Q: The target is the transport protein RbsD/FucU from Actinomycetes: MSPTERSPVLKGIDPVLDGDVLRALDRLGHSDRLIVADAHFPAYRLVDHVITLAVDVPRAVRAVCSVIDLDTVDAAVMMDSGAPLLDVQREILEAGALSEADASFVGRAEFYELAARAQVVLRTLEPRTWANVILSKGVTPTA

The starting minibinder is: TILQGIEIYEASDDPIVRKEYAAAFRIRLPKLERLLRRYARDPRFADSYRSVLAVYERLKRLLAQ

A model of the two together, with the target as the first chain:
């Protein structure tokens, strides 16, 4: 491996998105799901394909959404904490350019059931709880 | 996102595009109704209720035409 693997970050690509992440995102078809998970999420138990990222959840969501479009119908599934929208959840929605209307909020058991069907989890270092989000790749019709 | 979908729908002359987005919006409406019921009558959720209601009513008007 060359020290200059010539590796400034790719032009136009968020530096959070390394080759492993980009490959995983490229493999998603319409309506396929990925998880961006906080540090508490049981990623290795629930999902076969785990990639770890040294950022928080909102930062990872911003990076992912810079290269994929989200589904119109089911853009995001988030966890229902039983309280009004948490600060971290607001940050997540903002990072994805989403509103509360674009998200479904579900209990922990349902969240884990849905998460087990995802293609990949991006496991972050996010220490705040309730900070998991399932994103659905999709574009209902383009031009 | 729902707002992006509305923009595409309103800007398009293509009946196939409009039909597909309308179908997606109709799938989303019941999910918005569930959010509204969850937030209704609880002052802790007043901002959330108002935000979701605005989107819901906009979709309802768009689909009624």
């Amino acid at each position: 491996m060359s020290p200059t693997e010539r590796s400034p970050v790719l032009k136009g690509i968020d530096p959070v998105l390394d080759g492993d992440v980009l490959r995983a995102l490229d493999r998603l078809g319409h309506s396929d799901r990925l998880i961006v998970a906080d540090a508490h999420f049981p990623a290795y138990r629930l999902v076969d394909h785990v990639i770890t990222l040294a950022v928080d959840v909102p930062r990872a969501v911003r990076a992912v959404c810079s290269v994929i479009d989200l589904d119109t119908v089911d853009a995001a599934v988030m966890m229902d904490s039983g309280a009004p929208l948490l600060d971290v959840q607001r940050e997540i929605l903002e990072a994805g350019a989403l509103s509360e209307a674009d998200a479904s909020f579900v209990g922990r058991a349902e969240f884990y059931e849905l998460a087990a069907r995802a293609q990949v989890v991006l496991r972050t270092l996010e220490p705040r709880t309730w900070a998991n989000v399932i994103l659905s790749k999709g574009v209902t019709p383009t031009a | 996102t729902i707002l992006q979908g509305i923009e595409i729908y309103e800007a398009s002359d293509d009946p196939i595009v409009r039909k597909e987005y309308a179908a997606a919006f109709r799938i989303r409406l019941p999910k918005l109704e569930r959010l509204l019921r969850r937030y209704a009558r609880d002052p802790r959720f007043a901002d959330s209720y108002r935000s979701v209601l605005a989107v819901y009513e906009r979709l309802k008007r768009l689909l009624a035409q």

A: Every structure and binding effect here is predicted; none is measured.

Q: Do the binder swaps p.Thr1Asp and p.Lys31Arg impair binding?

A: Yes, predicted binding is impaired. At the binder's tip, Asp1 still touches target Leu98 and adds a backbone hydrogen bond to Asp102. In helix 2, Arg31 keeps lysine's salt bridge to target Asp74 and reaches Val73's backbone, but binder Arg28 loses its own bridge to Asp74. The arginines may compete. The starting design remains the running best.

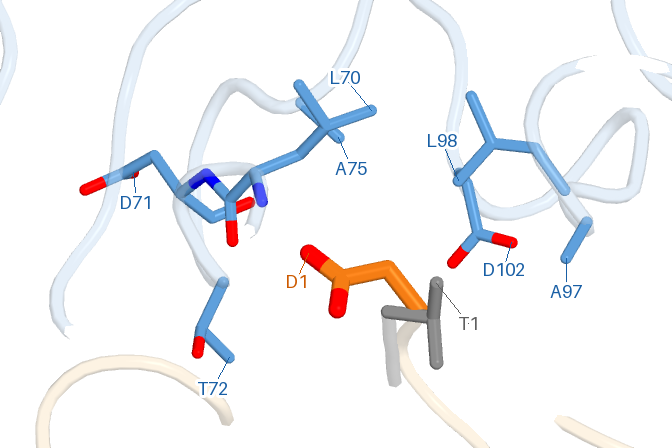
p.Thr1Asp near target Leu98 and Asp102, with the old side chain gray, the new orange and target residues blue. Each close-up shows one of several predicted models, with close polar atoms joined by dashes; the text follows the consensus of the predictions, so the two can differ.

Q: Any binding penalty from p.Thr1His with p.Tyr39Lys?

A: Yes, a large predicted penalty. Thr1 rests against target Leu98, and Tyr39 in helix 2 hydrogen-bonds to target Glu100. The mutant has no reliable placement, so its contacts cannot explain the loss.

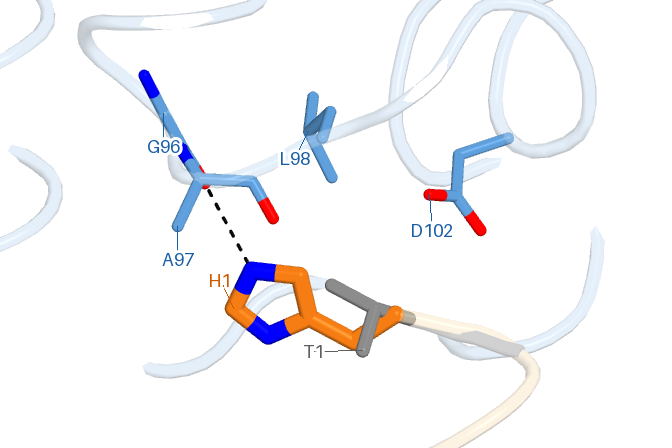
p.Thr1His near target Ala97, Leu98 and Asp102.

Q: Would p.Arg28His with p.Phe45His hurt how the binder sticks?

A: Yes, it's predicted to hurt. Shorter, mostly uncharged His28 keeps backbone bonds to target Val73 and Ala101 but gives up Asp74, Asp102, Ala103 and Ser104. In the binder's loop, His45 touches target Pro84 but loses Ala83. Either swap could be responsible.

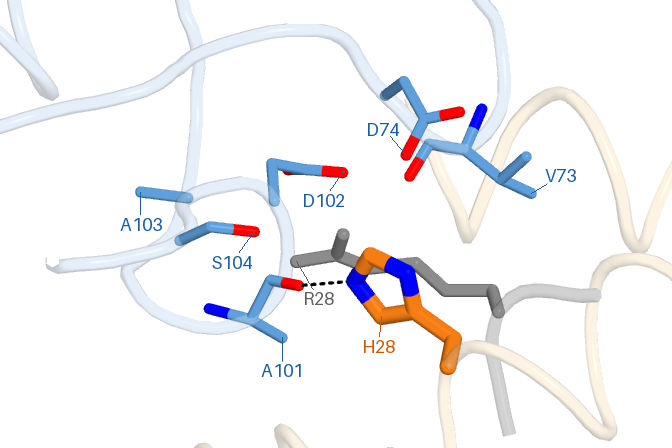
p.Arg28His near target Val73, Asp74 and Ser104.

Q: Is p.Leu35Met with p.Ser48Arg a gain or a loss?

A: A predicted gain. In helix 2, Leu35 only grazes the target, whereas flexible Met35 settles against its Glu100. In helix 3, Arg48 replaces serine's hydrogen bond to Glu100 with a salt bridge and reaches target Leu85. The credit cannot be divided, and both swaps enter the running best.

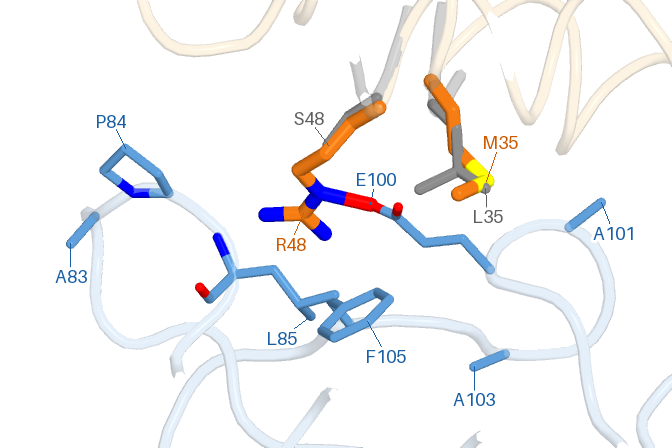
p.Leu35Met and p.Ser48Arg near target Leu85, Glu100 and Phe105.

Q: True or false: p.Thr1Leu with p.Ile27Phe strengthens binding.

A: False; predicted binding gets much weaker. In the running best, Thr1 makes backbone bonds to target Leu70 and Asp71, and Ile27 in helix 2 lies against target Val73. Both replacements are bulkier, but with no dependable model of the complex, crowding is only a guess.

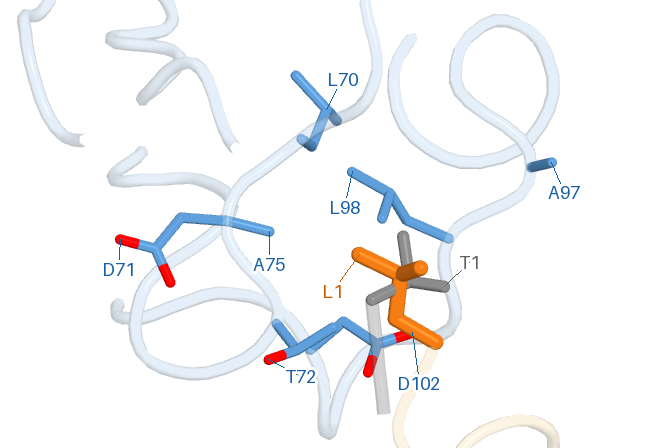
p.Thr1Leu near target Leu70, Asp71 and Leu98.

Q: Does p.Thr1Leu with p.Arg28Met impair binding?

A: Yes, severely, in the prediction. Leu1 trades its backbone bonds to target Leu70 and Asp71 for ones to Ala97 and Asp102. Met28 merely touches target Val73, losing arginine's salt bridge and hydrogen bonds. That lost network is a plausible cause, though Leu1 may contribute.

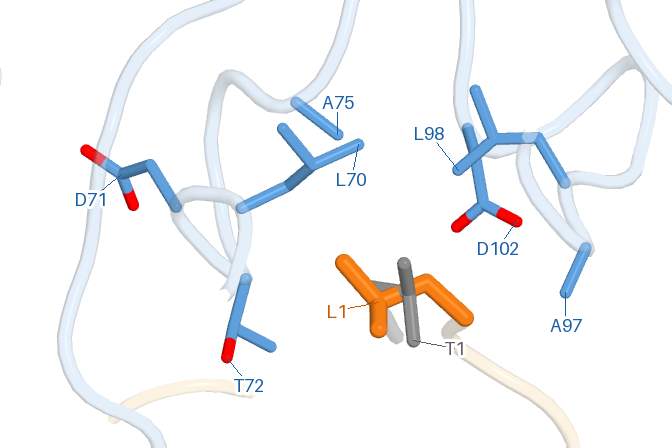
p.Thr1Leu near target Leu70, Ala97 and Asp102.

Q: Any binding penalty from p.Phe25Trp?

A: Yes, a predicted penalty. This helix 2 position shifts from target Thr72 to Val73. Binder Ile27 loses Val73, and Thr1 loses target Leu70 and Leu98. The larger ring seems to rearrange its neighbors, and the contacts gained apparently don't compensate.

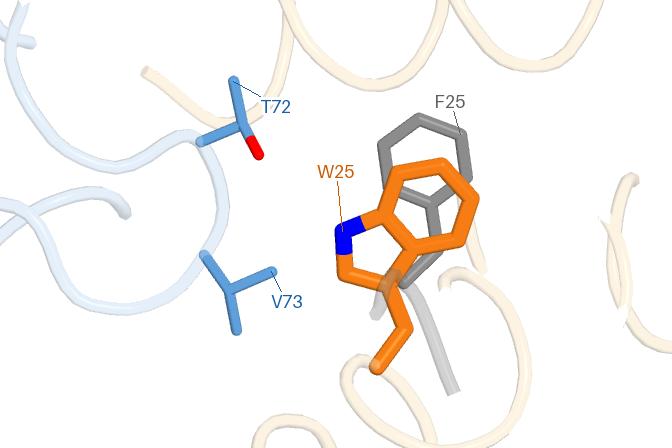
p.Phe25Trp near target Thr72 and Val73.

Q: Would p.Thr1Phe hurt how the binder sticks?

A: Yes, it's predicted to hurt badly, and no convincing complex emerges. Thr1 sits between target loops, by Leu70, Asp71 and Leu98. Since this swap comes alone, it suggests that the spot cannot accommodate a large ring.

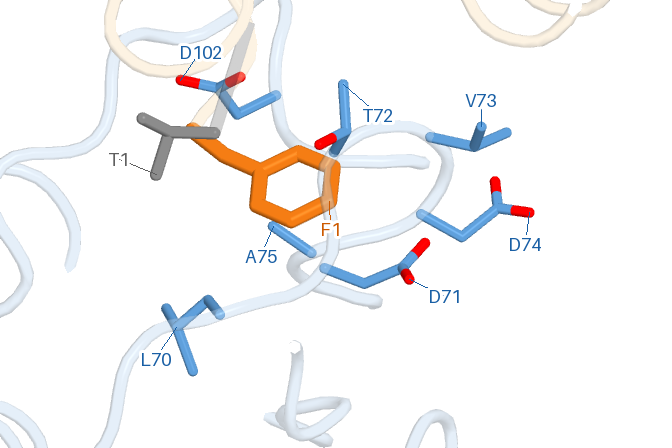
p.Thr1Phe laid onto the earlier design's pose, near target Leu70, Asp71 and Thr72.

Q: Is p.Phe45Leu with p.Val52Ile a gain or a loss?

A: Seemingly neither; a predicted wash. Smaller Leu45 keeps target Pro84 but loses Ala83, while larger Ile52 in helix 3 adds target Ala101 to Glu100. These hydrophobic swaps may each be harmless or may cancel out. Neither is kept.

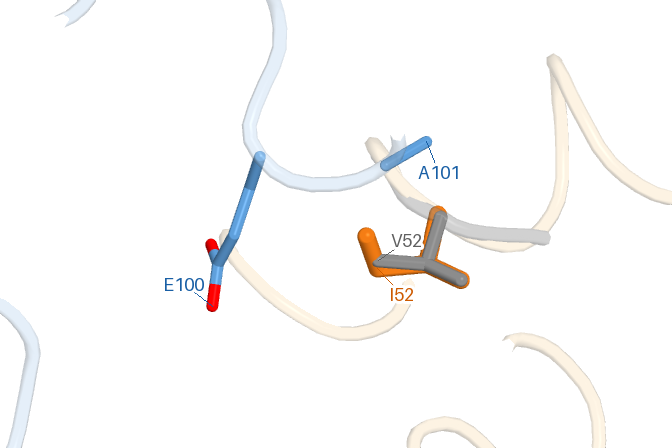
p.Val52Ile near target Glu100 and Ala101.

Q: True or false: p.Arg48Trp strengthens binding.

A: False; predicted binding is essentially unchanged. Trp48 lies against target Glu100 without the salt bridge or the Leu85 contact, while binder Ser51 picks up a hydrogen bond to Glu100. A positive charge here appears dispensable. The running best keeps Arg48.

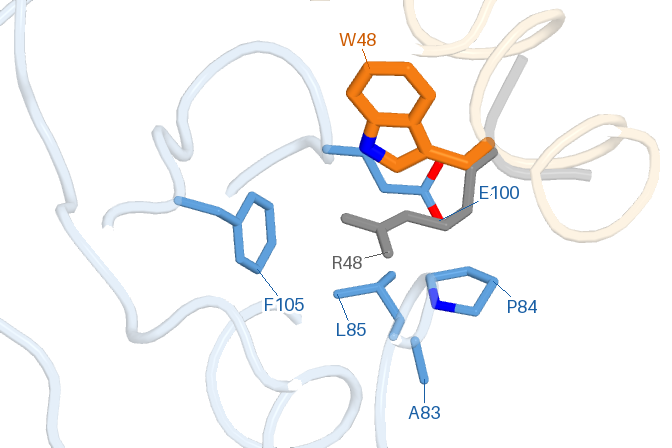
p.Arg48Trp near target Leu85 and Glu100.

Q: Does p.Leu32Glu impair binding?

A: Yes, predicted binding is greatly impaired. Leu32 in helix 2 covers target Ala101, whereas Glu32 finds no lasting partner, and binder Ile2 loses Ala101 too. A carboxylate probably suits neither that hydrophobic contact nor the nearby target acids Glu100 and Asp102.

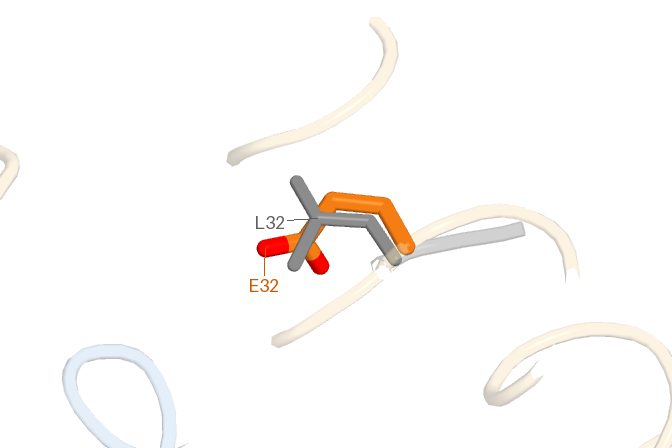
p.Leu32Glu with the old binder laid onto the new pose and no target residue close enough to draw.

Q: Any binding penalty from p.Ile2Tyr with p.Arg48Ile?

A: Yes, a large predicted penalty. Tyr2 in helix 1 keeps target Ala101 and Asp102 and adds Thr72 and Val73, though binder Thr1 loses its bond to Leu70. Ile48 still touches target Leu85 and Glu100 but forms no salt bridge. Tryptophan lost that bridge harmlessly, so the contacts don't readily explain the drop.

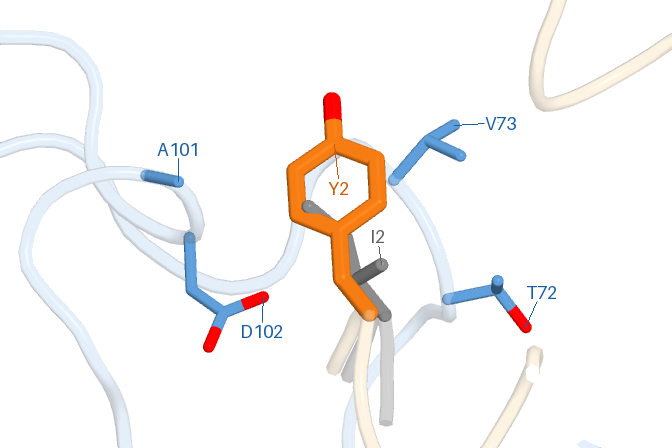
p.Ile2Tyr near target Thr72, Val73, Ala101 and Asp102.

Q: Would p.Gln4Phe with p.Arg44Phe hurt how the binder sticks?

A: Yes, it's predicted to hurt considerably. Gln4 in helix 1 only brushes target Asp69 and Leu70, as the loop residue Arg44 does target Pro84. Both polar side chains become hydrophobic rings at the interface's edge, but the mutant's placement is too uncertain to reveal a cause.

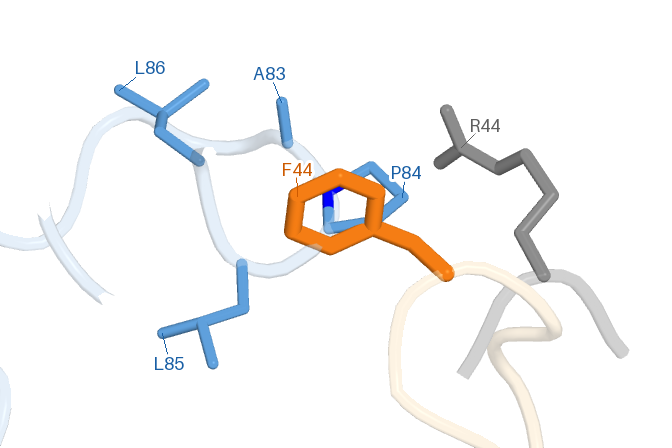
p.Arg44Phe laid onto the earlier design's pose, near target Ala83, Pro84 and Leu85.

Q: Is p.Ile2Val with p.Arg44Met a gain or a loss?

A: A predicted loss. Shorter Val2 keeps the backbone bond to target Asp102 but no longer fits against Ala101 or Asp102. Met44 gains contact with target Pro84, while binder Met35 slips off Glu100. Looser packing may be the cost, though neither swap is isolated.

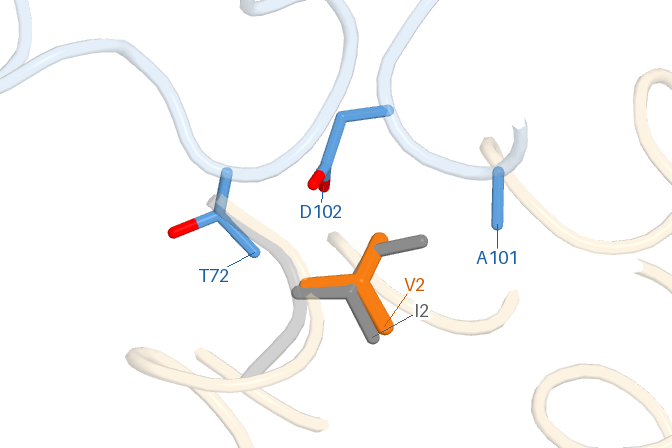
p.Ile2Val near target Ala101 and Asp102.

Q: True or false: p.Met35Tyr strengthens binding.

A: False; predicted binding gets weaker. Tyr35 exchanges methionine's packing against target Glu100 for a hydrogen bond, and touches Phe105. The new contacts look reasonable, so they don't explain the loss; a rigid ring may simply fit less well.

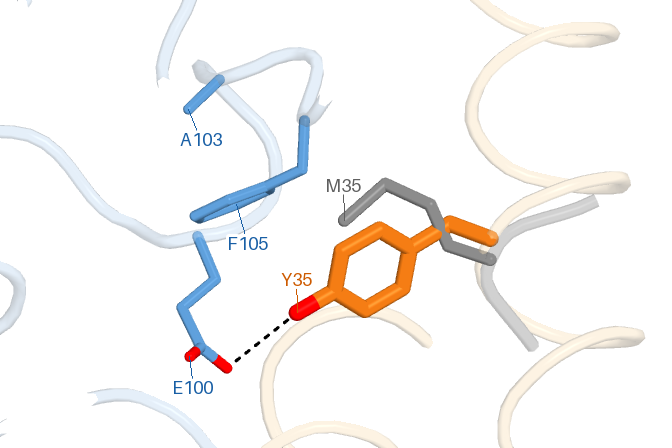
p.Met35Tyr near target Glu100 and Phe105.

Q: Does p.Thr1Ser impair binding?

A: No, it improves predicted binding and joins the running best. Ser1 gives up the backbone bonds to target Leu70 and Asp71 and only skims the surface. Binder Ile2 gains a backbone bond to target Thr72, and Ile2 and Ala24 meet Val73, while Phe25 loses Thr72 and Ile27 loses Val73. A smaller tip may let the binder seat better.

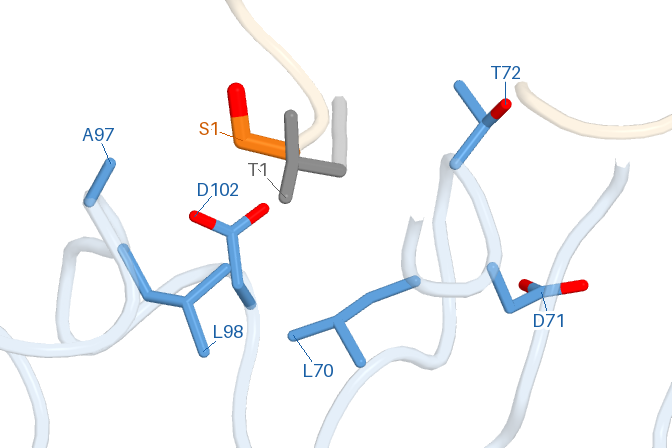
p.Thr1Ser near target Asp71, Thr72 and Leu98.

Q: Any binding penalty from p.Arg48Ser with p.Ser51Asp?

A: None; it's a large predicted bonus, and both swaps are kept. The restored Ser48 hydrogen-bonds to target Glu100, giving up the salt bridge and contact with Pro84 and Leu85. In helix 3, Ser51 scarcely reaches Glu100 and Asp51 has no steady target partner, while binder Val52 gains target Ala101. These contacts explain little of the gain, and neither swap can claim it alone.

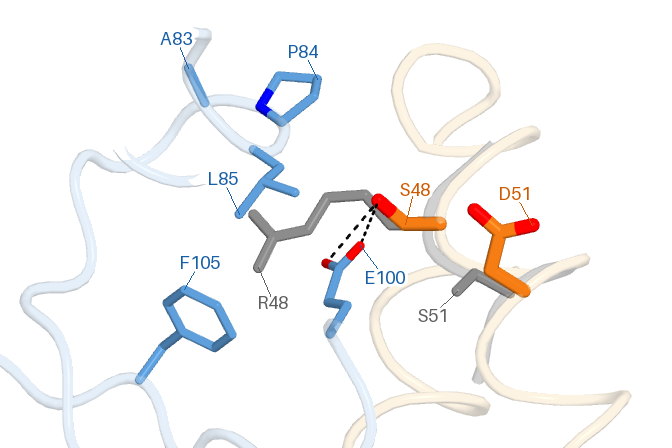
p.Arg48Ser and p.Ser51Asp near target Pro84, Leu85 and Glu100.

Q: Which design is best overall?

A: That last mutant, which carries p.Thr1Ser, p.Leu35Met and p.Ser51Asp relative to the start. It has a confidently modelled interface and is predicted to bind far better: SILQGIEIYEASDDPIVRKEYAAAFRIRLPKLERMLRRYARDPRFADSYRDVLAVYERLKRLLAQ

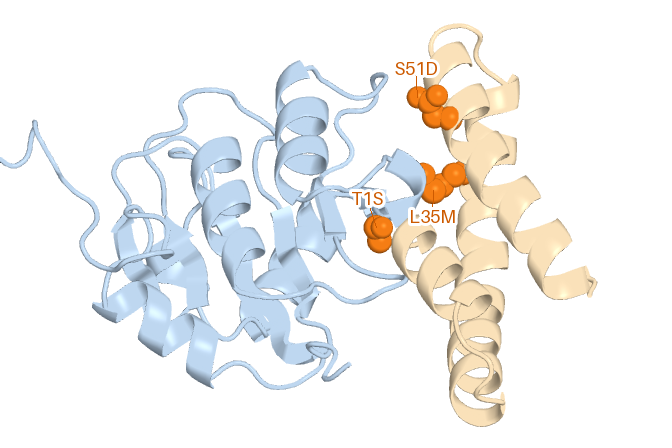
The final complex, with the target pale blue, the binder pale orange and side chains that differ from the start as orange spheres.

Q: What does this target want from a binder?

A: The predictions favor hydrophobic cover for target Val73 and Ala101: binder Ile2, Ala24 and Phe25 on the former, and Ile2, Leu32, Val52 and Val55 on the latter. Beside that, they favor Arg28, which bonds to the target's backbone, Ser104 and Asp74. Binder Lys31 also pairs with Asp74, Arg38 pairs with target Asp80, and Phe45 covers target Ala83 and Pro84.

Around target Glu100, the favored combination is Met35 for packing and Tyr39 and Ser48 for hydrogen bonds, with Asp51 alongside; no salt bridge seems necessary there. Binder position 1 does best small, as serine.

The clearest things to avoid are a large ring at binder position 1, an acid at 32, tryptophan at 25 and tyrosine at 35. Replacing Ile2 or Arg28 also looks unfavorable, although that evidence comes only from paired swaps.